# Fitting an antibody to a mixed-charge site on a DUF4332 protein

How can a binder satisfy positive and negative side chains that sit close together? This site on a DUF4332 domain-containing protein from Pseudomonadota places an aspartate between two arginines, beside a stretch of nonpolar surface. The binder is an antibody Fv, numbered sequentially along each chain.

Target: MSNVQTLPGAFPLHEDKDFLTESEWVIFKLLCRPVSSFADSDAAELSAATGNQVTPERCDELIRITRIHQLAGLGSWISRILAQAGLSERDMLELSPDTITDRVNRKLGYRLCNDATSRALAALQQQWINSNTAQQH

Starting design: VH: QVQLQESGPGLVKPSQTLSLTCTVSGYSITSGYDSNWIRQHPGKGLEWIGYIDSDGDTYYNPSLKSRVTISRDTSKNQFSLKLSSVTAADTAVYYCARDSTDTIYWGQGTLVTVSS VL: DVVMTQSPLSLPVTLGQPASISCRSSQSFNDDNLGFFVEWFQQRPGQSPRLLIYGNSYRASGVPDRFSGSGSGTDFTLKISRVEAEDVGVYYCYQELNGIPTFGQGTKLEIK

A model of the two together, with the target as the first chain:
């Protein structure tokens, strides 16, 4: 909804509610920590900033969601599911598409992803690898 | 190389059970691939019937679910389709297929005619 | 549940001219899903179908670059930049997200 650009220390945007529970959103709003800043965070340090009201494990999950969501072609809902399935940005680059889709399906308890999804992921994965290599160096 | 071949009767009488077998070579049906049945009606398009996954779990097109059974024989590297209570509307070319990351491998197809 | 609707159902084309086939889905997925991916199959006369396009726009192995796919939301298109005699056949759009695969009705491409 909001078109407001995030500034260092700014409130989490209204869109950050796609990733956070209501209580988490209030906590990170009070800390002036937008979700966009989580990708560069350490889970233990982020949790400690909340007085451990958000656990280190949940902070690790939030960090993984944010890093996965930076990959082109992935929306916020699927980024949450991927992270909840135990996947990281590195896993998205390195695991076979069939392994990724299998973990999503097992997490959901029904078959959302299939071989058409795996074919598309293989192509996306190559794009992410090529883009990541070019940008890092 | 990967091959799938359909076999079974080409003619089935109404109200009987259509039974087809797909014989697979070049891979194992337990190796993480879905084993599909798809049909193509004369002068019409393709219709997915169902599949059996590498663990033996089955998934069926809801429009056919009450009449369809897909099974496998892992020792023969085969999977099979049974469609009960057939009518002339079940006349079609029946394909078996393996879905995979690189492409879909199709059998040659076999025509099954339902006629009295 | 997802209905894939193709147009046209019959497509006569002069050799060397472009061809375009449309496919519309009954559901739209935005970027909050794993992307709604449409595939295109070609079935030449007397042959089994083969995969042409996956992930909306990626060509399958061995598919000539005169074939291209595009689209998003509910509207997807297969284009052939210069139709050749070997392109005669039926073209199907296809999806299998949400576990129930569905095909479009098919578009019969003929040389006129």
């Amino acid at each position: 909804m909001s078109n407001v650009q995030t500034l260092p220390g700014a409130f989490p945007l209204h869109e950050d509610k796609d990733f956070l529970t209501e209580s988490e959103w209030v906590i990170f709003k009070l800390l002036c920590r937008p979700v966009s800043s989580f990708a560069d965070s350490d889970a233990a340090e982020l949790s400690a900033a909340t007085g451990n009201q958000v656990t280190p494990e949940r902070c690790d999950e939030l960090i993984r969601i944010t890093r996965i969501h930076q990959l082109a072609g992935l929306g916020s809902w699927i980024s949450r599911i991927l992270a909840q399935a135990g996947l990281s940005e590195r896993d998205m680059l390195e695991l076979s598409p069939d392994t990724i889709t299998d973990r999503v399906n097992r997490k959901l308890g029904y078959r959302l992803c299939n071989d058409a999804t795996s074919r598309a992921l293989a192509a996306l994965q190559q794009q992410w690898i090529n883009s990541n290599t070019a940008q890092q160096h | 190389q990967v091959q799938l071949q359909e076999s079974g009767p080409g003619l089935v009488k109404p109200s009987q059970t259509l039974s087809l077998t797909c014989t697979v070579s070049g891979y194992s049906i337990t190796s993480g691939y879905d084993s599909n049945w798809i049909r193509q009606h004369p002068g019409k398009g393709l219709e997915w019937i169902g599949y059996i996954d590498s663990d033996g779990d089955t998934y069926y097109n809801p429009s056919l679910k009450s009449r369809v059974t897909i099974s496998r024989d892992t020792s023969k590297n085969q999977f099979s389709l049974k469609l009960s209570s057939v009518t002339a509307a079940d006349t079609a070319v029946y394909y078996c297929a393996r879905d995979s990351t690189d492409t879909i491998y199709w059998g040659q197809g076999t025509l099954v005619t339902v006629s009295s | 549940d997802v209905v894939m609707t193709q147009s046209p159902l019959s497509l006569p084309v002069t050799l060397g001219q472009p061809a375009s086939i449309s496919c519309r889905s009954s559901q739209s997925f935005n970027d909050d899903n794993l992307g709604f991916f449409v595939e295109w199959f070609q079935q030449r006369p007397g042959q089994s179908p083969r995969l042409l396009i996956y992930g909306n726009s990626y060509r399958a192995s061995g598919v000539p670059d005169r074939f291209s796919g595009s689209g998003s939301g509910t509207d997807f298109t297969l284009k052939i930049s210069r139709v050749e005699a070997e392109d005669v056949g039926v073209y199907y759009c296809y999806q299998e997200l949400n576990g129930i695969p569905t095909f479009g009705q098919g578009t019969k491409l003929e040389i006129k």

All structures here are computed, so every effect on binding is a prediction, not a measurement. Each mutant is built from and compared with the reference, the best design so far.

## 1. Light 34 and 55

Light Leu34 packs against target Leu74 and Ile78, while light Gly55 grazes target Ala120. What follows from changing leucine 34 to methionine and glycine 55 to alanine?

The mutant is predicted to bind worse. Its placement is too uncertain to read contacts from, so neither mutation can be singled out.

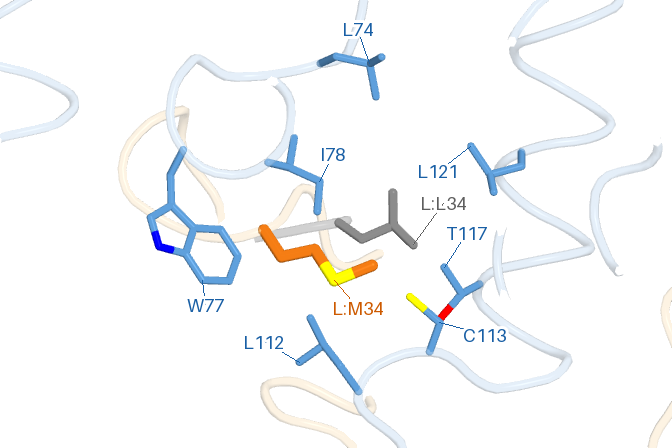
Light leucine 34 to methionine near target Leu74 and Ile78, with the old side chain gray, the new orange and target residues blue. Only one of the repeated predictions is pictured each time, with dashes for its possible hydrogen bonds; the text counts only contacts that most of the models share.

## 2. Light 34 and 58

Light Tyr58 rests on target Ala123 and hydrogen-bonds to Gln127. How does light tyrosine 58 to tryptophan fare alongside light leucine 34 to tyrosine, at the Leu74–Ile78 patch?

Predicted binding is worse, and no reliable pose emerges. Either larger ring might fit poorly.

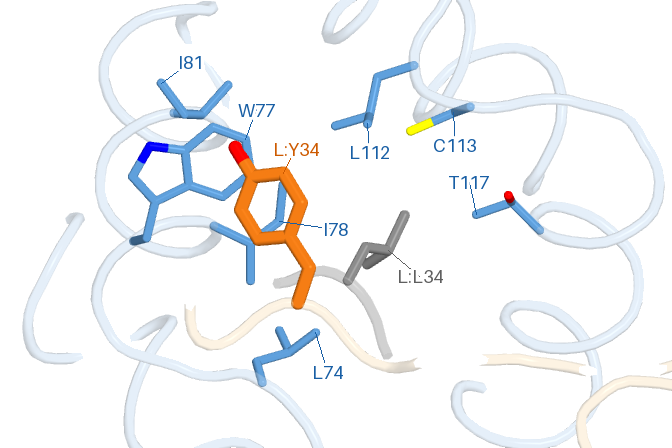
Light leucine 34 to tyrosine, overlaid on the earlier pose near target Leu74 and Ile78.

## 3. Heavy 103

Heavy Thr103 only brushes target Arg119. What does threonine 103 to aspartate do?

This mutant is predicted to bind better and becomes the reference. Asp103 remains just as peripheral, so contacts do not explain the gain, though longer-range attraction to the arginine might.

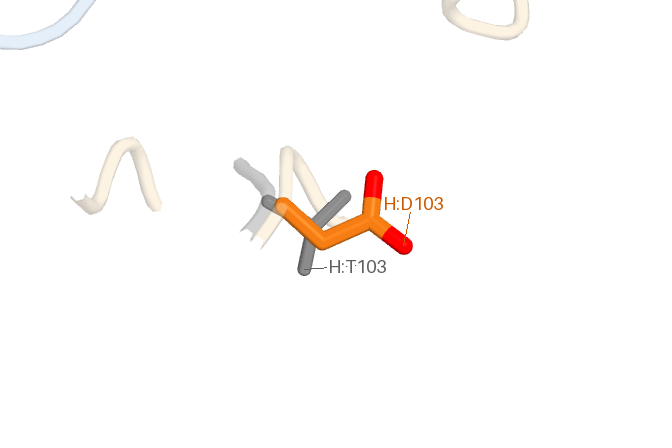
Heavy threonine 103 to aspartate, with no target residue close enough to draw.

## 4. Heavy 33 and 99

Heavy Tyr33 has no consistent target contact. Heavy Asp99 salt-bridges to target Arg119 but also presses against the negative Asp115. What happens with tyrosine 33 to glycine plus aspartate 99 to serine?

The model predicts better binding, and both mutations are kept. Ser99 hydrogen-bonds to Asp115 and Arg119, while Gly33 skims Asp115. Elsewhere, heavy Thr101 gains contact with target Pro97, light Tyr54 with Ala120, and light Asp32 with the Ser76 backbone. A hydroxyl plausibly serves both charges without repulsion, though Gly33 may contribute.

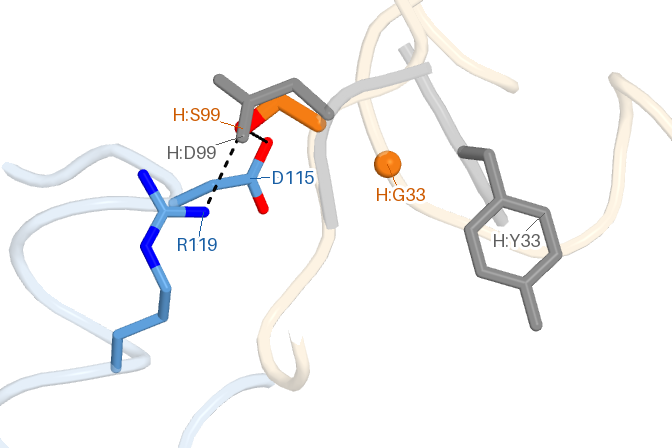
Heavy aspartate 99 to serine and tyrosine 33 to glycine, with target Asp115 and Arg119.

## 5. Heavy 33 and light 55

Heavy Gly33 lies at the edge of target Asp115, and light Gly55 at the edge of Ala120. How do heavy glycine 33 to aspartate and light glycine 55 to serine fare together?

The pair is predicted to bind far worse, with no dependable pose. Repulsion from Asp115 or crowding near Ala120 could be responsible.

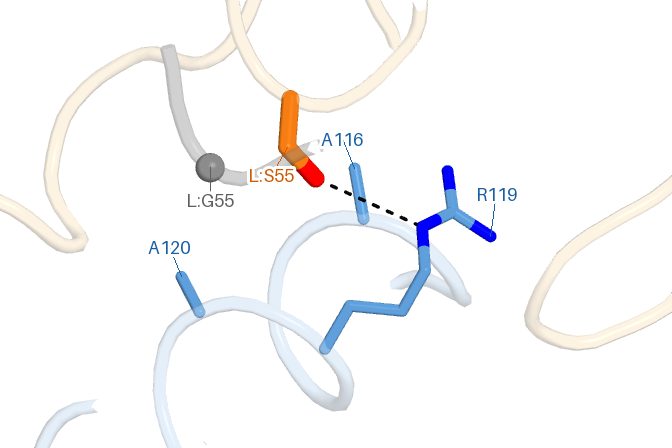
Light glycine 55 to serine near target Ala116, Arg119 and Ala120.

## 6. Heavy 104

Heavy Ile104 lies against target Arg119. Does isoleucine 104 to valine matter?

Predicted binding is about the same, so isoleucine stays. The shorter valine hardly reaches Arg119, suggesting that snug packing here is dispensable.

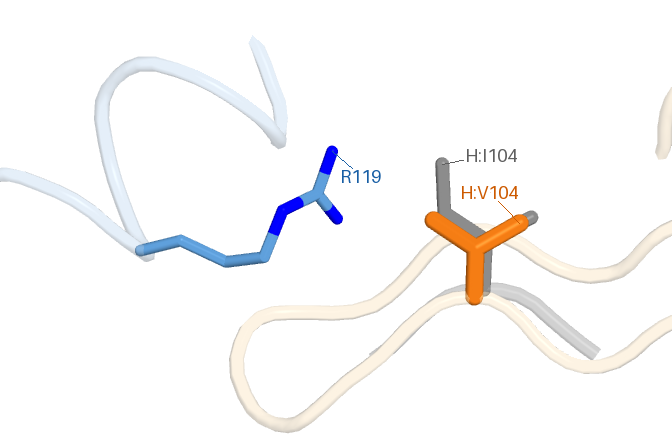
Heavy isoleucine 104 to valine beside target Arg119.

## 7. Heavy 34 and 100

Heavy Asp34 forms a salt bridge with target Arg111 but sits near Asp115. Heavy Ser100 makes a backbone hydrogen bond with Arg119. What comes of aspartate 34 to serine with serine 100 to threonine?

The mutant is predicted to bind better and is the new reference. Ser34 hydrogen-bonds to Asp115, and Thr100 keeps the backbone bond. Heavy Tyr59 now meets Arg111, and light Glu96 bonds to the Asp115 backbone despite nearing its charge. Relieving repulsion at position 34 may outweigh the lost salt bridge, but neither mutation is tested alone.

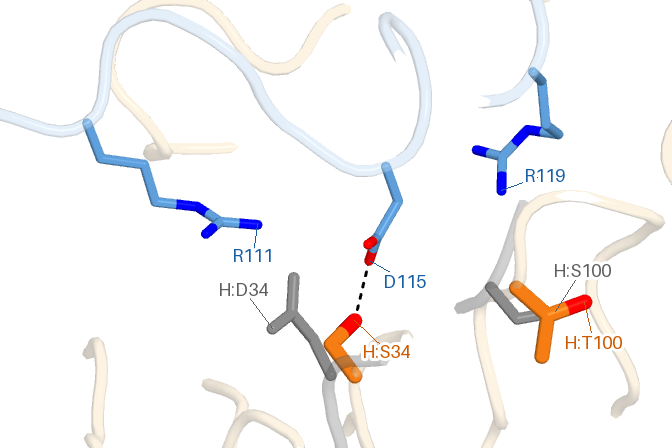
Heavy aspartate 34 to serine and serine 100 to threonine, with target Arg111, Asp115 and Arg119.

## 8. Heavy 34 and 51

Heavy Ser34 bonds to target Asp115, while heavy Tyr51 packs against and hydrogen-bonds to Arg111. What about serine 34 to asparagine with tyrosine 51 to arginine?

Binding is predicted to be worse. Asn34 preserves its hydrogen bond, but Arg51 puts positive charge beside Arg111, and heavy Thr101 loses target Pro97. Repulsion is the likelier cause, although Asn34 may share responsibility.

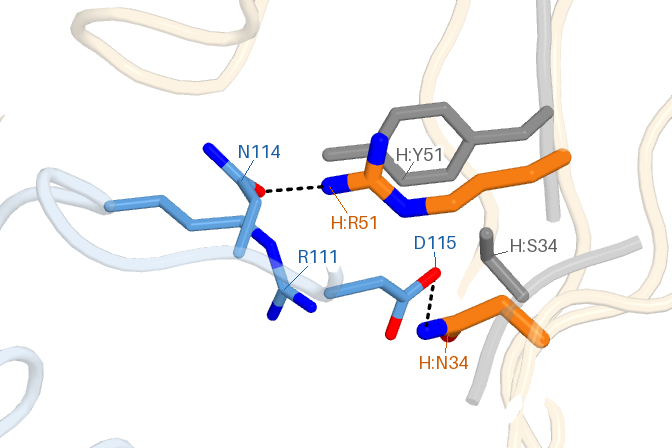
Heavy tyrosine 51 to arginine and serine 34 to asparagine, with target Arg111 and Asp115.

## 9. Heavy 101

Heavy Thr101 contacts target Pro97 and Ser118 and hydrogen-bonds to Asp98. What is the effect of threonine 101 to asparagine?

The prediction is essentially unchanged, and threonine is retained. Asn101 keeps only the Ser118 contact, so the other two apparently add little.

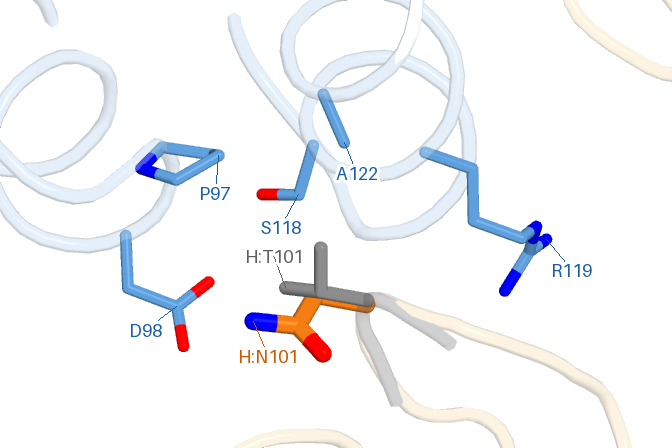
Heavy threonine 101 to asparagine near target Pro97, Asp98 and Ser118.

## 10. Heavy 99

Heavy Ser99 hydrogen-bonds to both target Asp115 and Arg119. What if serine 99 to aspartate restores the original residue?

This mutant is predicted to bind far worse. The Arg119 salt bridge returns, but so does the like charge against Asp115. Heavy Thr101 loses target Pro97, and light Glu96 loses its bond to the Asp115 backbone. This single mutation shows that serine is favored here, probably because aspartate's repulsion costs more than its salt bridge repays.

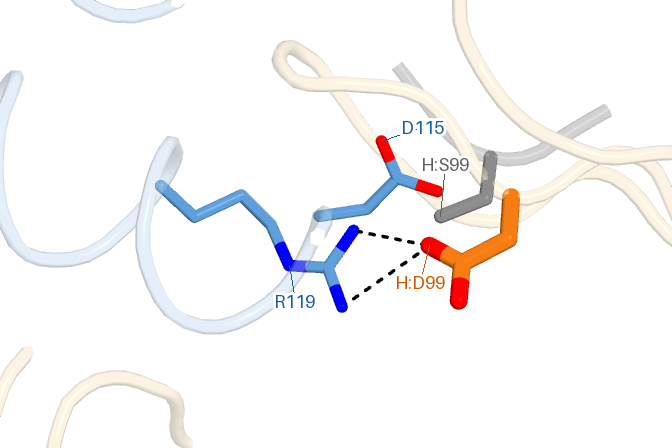
Heavy serine 99 to aspartate, with target Asp115 and Arg119.

## 11. Heavy 104

Heavy Ile104 offers target Arg119 a nonpolar surface. How does isoleucine 104 to aspartate compare?

Far worse binding is predicted, and the model cannot settle on a pose. Since valine is tolerated, the position may need nonpolar character: stripping water from a carboxylate is costly, even near an arginine.

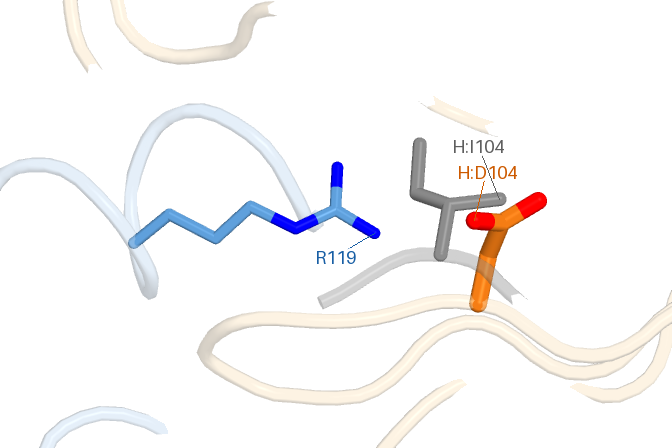
Heavy isoleucine 104 to aspartate beside target Arg119.

## 12. Heavy 34 and light 96

Light Glu96 salt-bridges to target Arg119, packs against Asn114 and Ala116, and makes backbone hydrogen bonds with Asn114 and Asp115. It also lies near the charge of Asp115, heavy Ser34's partner. What results from light glutamate 96 to phenylalanine with heavy serine 34 to asparagine?

The mutant is predicted to bind far worse and cannot be placed reliably. Asn34 retains its bond in mutant 8, so suspicion falls on Phe96, which cannot form a salt bridge, though its effect is not isolated.

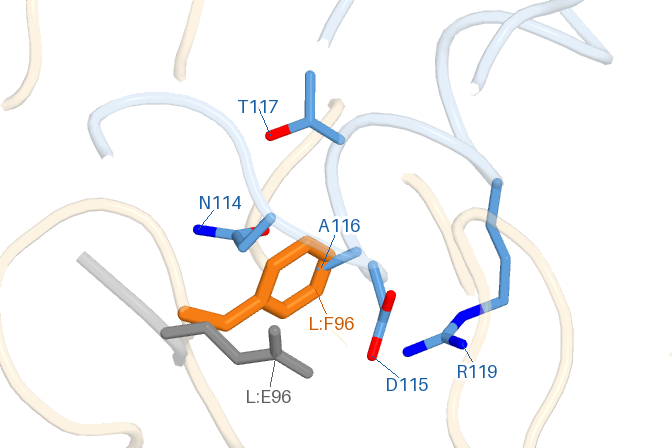
Light glutamate 96 to phenylalanine, overlaid on the earlier pose near target Asn114, Asp115 and Arg119.

## 13. Light 33

Light Asn33 makes glancing contact with target Trp77 and Leu112. What does asparagine 33 to aspartate bring?

Predicted binding is better, and the mutation carries forward. Asp33 settles against Trp77. That closer fit may help, but the contacts do not explain why a charge is preferred.

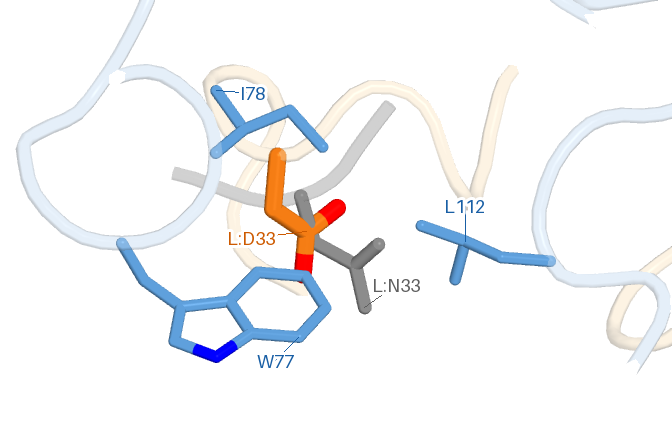
Light asparagine 33 to aspartate near target Trp77 and Leu112.

## 14. Light 54

Light Tyr54, a framework residue, covers target Arg119, Ala120 and Ala123. How does tyrosine 54 to isoleucine fare?

It is predicted to bind worse. Ile54 reaches only Arg119, and light Tyr58 stops packing against target Gln127. The broad ring probably spans this helix better than a branched side chain can.

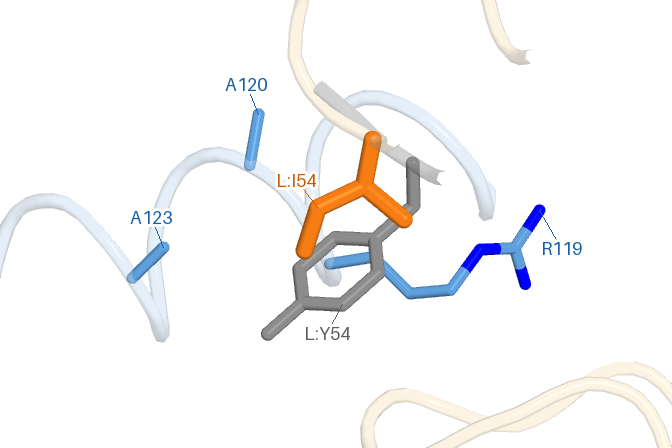
Light tyrosine 54 to isoleucine, with target Arg119, Ala120 and Ala123.

## 15. Heavy 51

Heavy Tyr51 both packs against and hydrogen-bonds to target Arg111. What changes with tyrosine 51 to glutamine?

The mutant is predicted to bind about equally well, and tyrosine remains. Gln51 keeps the hydrogen bond without the packing, suggesting that a neutral polar partner suffices.

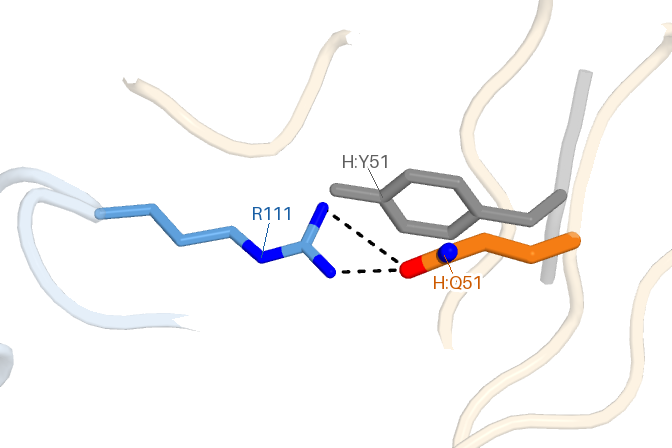
Heavy tyrosine 51 to glutamine beside target Arg111.

## What this target wants

Mutant 13 is the best overall, predicted to bind far better than the start, with a confidently modelled interface. It carries heavy Gly33, Ser34, Ser99, Thr100 and Asp103, plus light Asp33.

Final design: VH: QVQLQESGPGLVKPSQTLSLTCTVSGYSITSGGSSNWIRQHPGKGLEWIGYIDSDGDTYYNPSLKSRVTISRDTSKNQFSLKLSSVTAADTAVYYCARSTTDDIYWGQGTLVTVSS VL: DVVMTQSPLSLPVTLGQPASISCRSSQSFNDDDLGFFVEWFQQRPGQSPRLLIYGNSYRASGVPDRFSGSGSGTDFTLKISRVEAEDVGVYYCYQELNGIPTFGQGTKLEIK

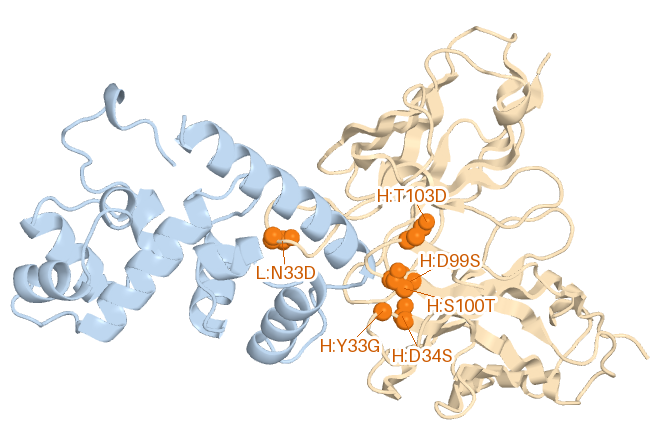
The final complex, with target pale blue, binder pale orange and side chains that differ from the start as orange spheres.

The predictions favor small, neutral hydrogen-bonding side chains facing target Asp115, clearly at heavy 99 and probably at heavy 34. Target Arg119 takes its salt bridges from light Glu39 and Glu96, with nonpolar isoleucine or valine alongside at heavy 104. Target Arg111 accepts tyrosine or glutamine at heavy 51.

Light Tyr54 is favored along the target helix, and light Asp33 beside Trp77. Aspartate is also favored at the peripheral heavy 103, while heavy 101 tolerates threonine or asparagine. Light Leu34, Gly55, Tyr58 and Glu96 look worth keeping, although they are only ever mutated in pairs.

The predictions argue against aspartate at heavy 99 or 104, isoleucine at light 54 and, less certainly, positive charge facing Arg111. Before adding a salt bridge here, check which other target charge the new side chain would face.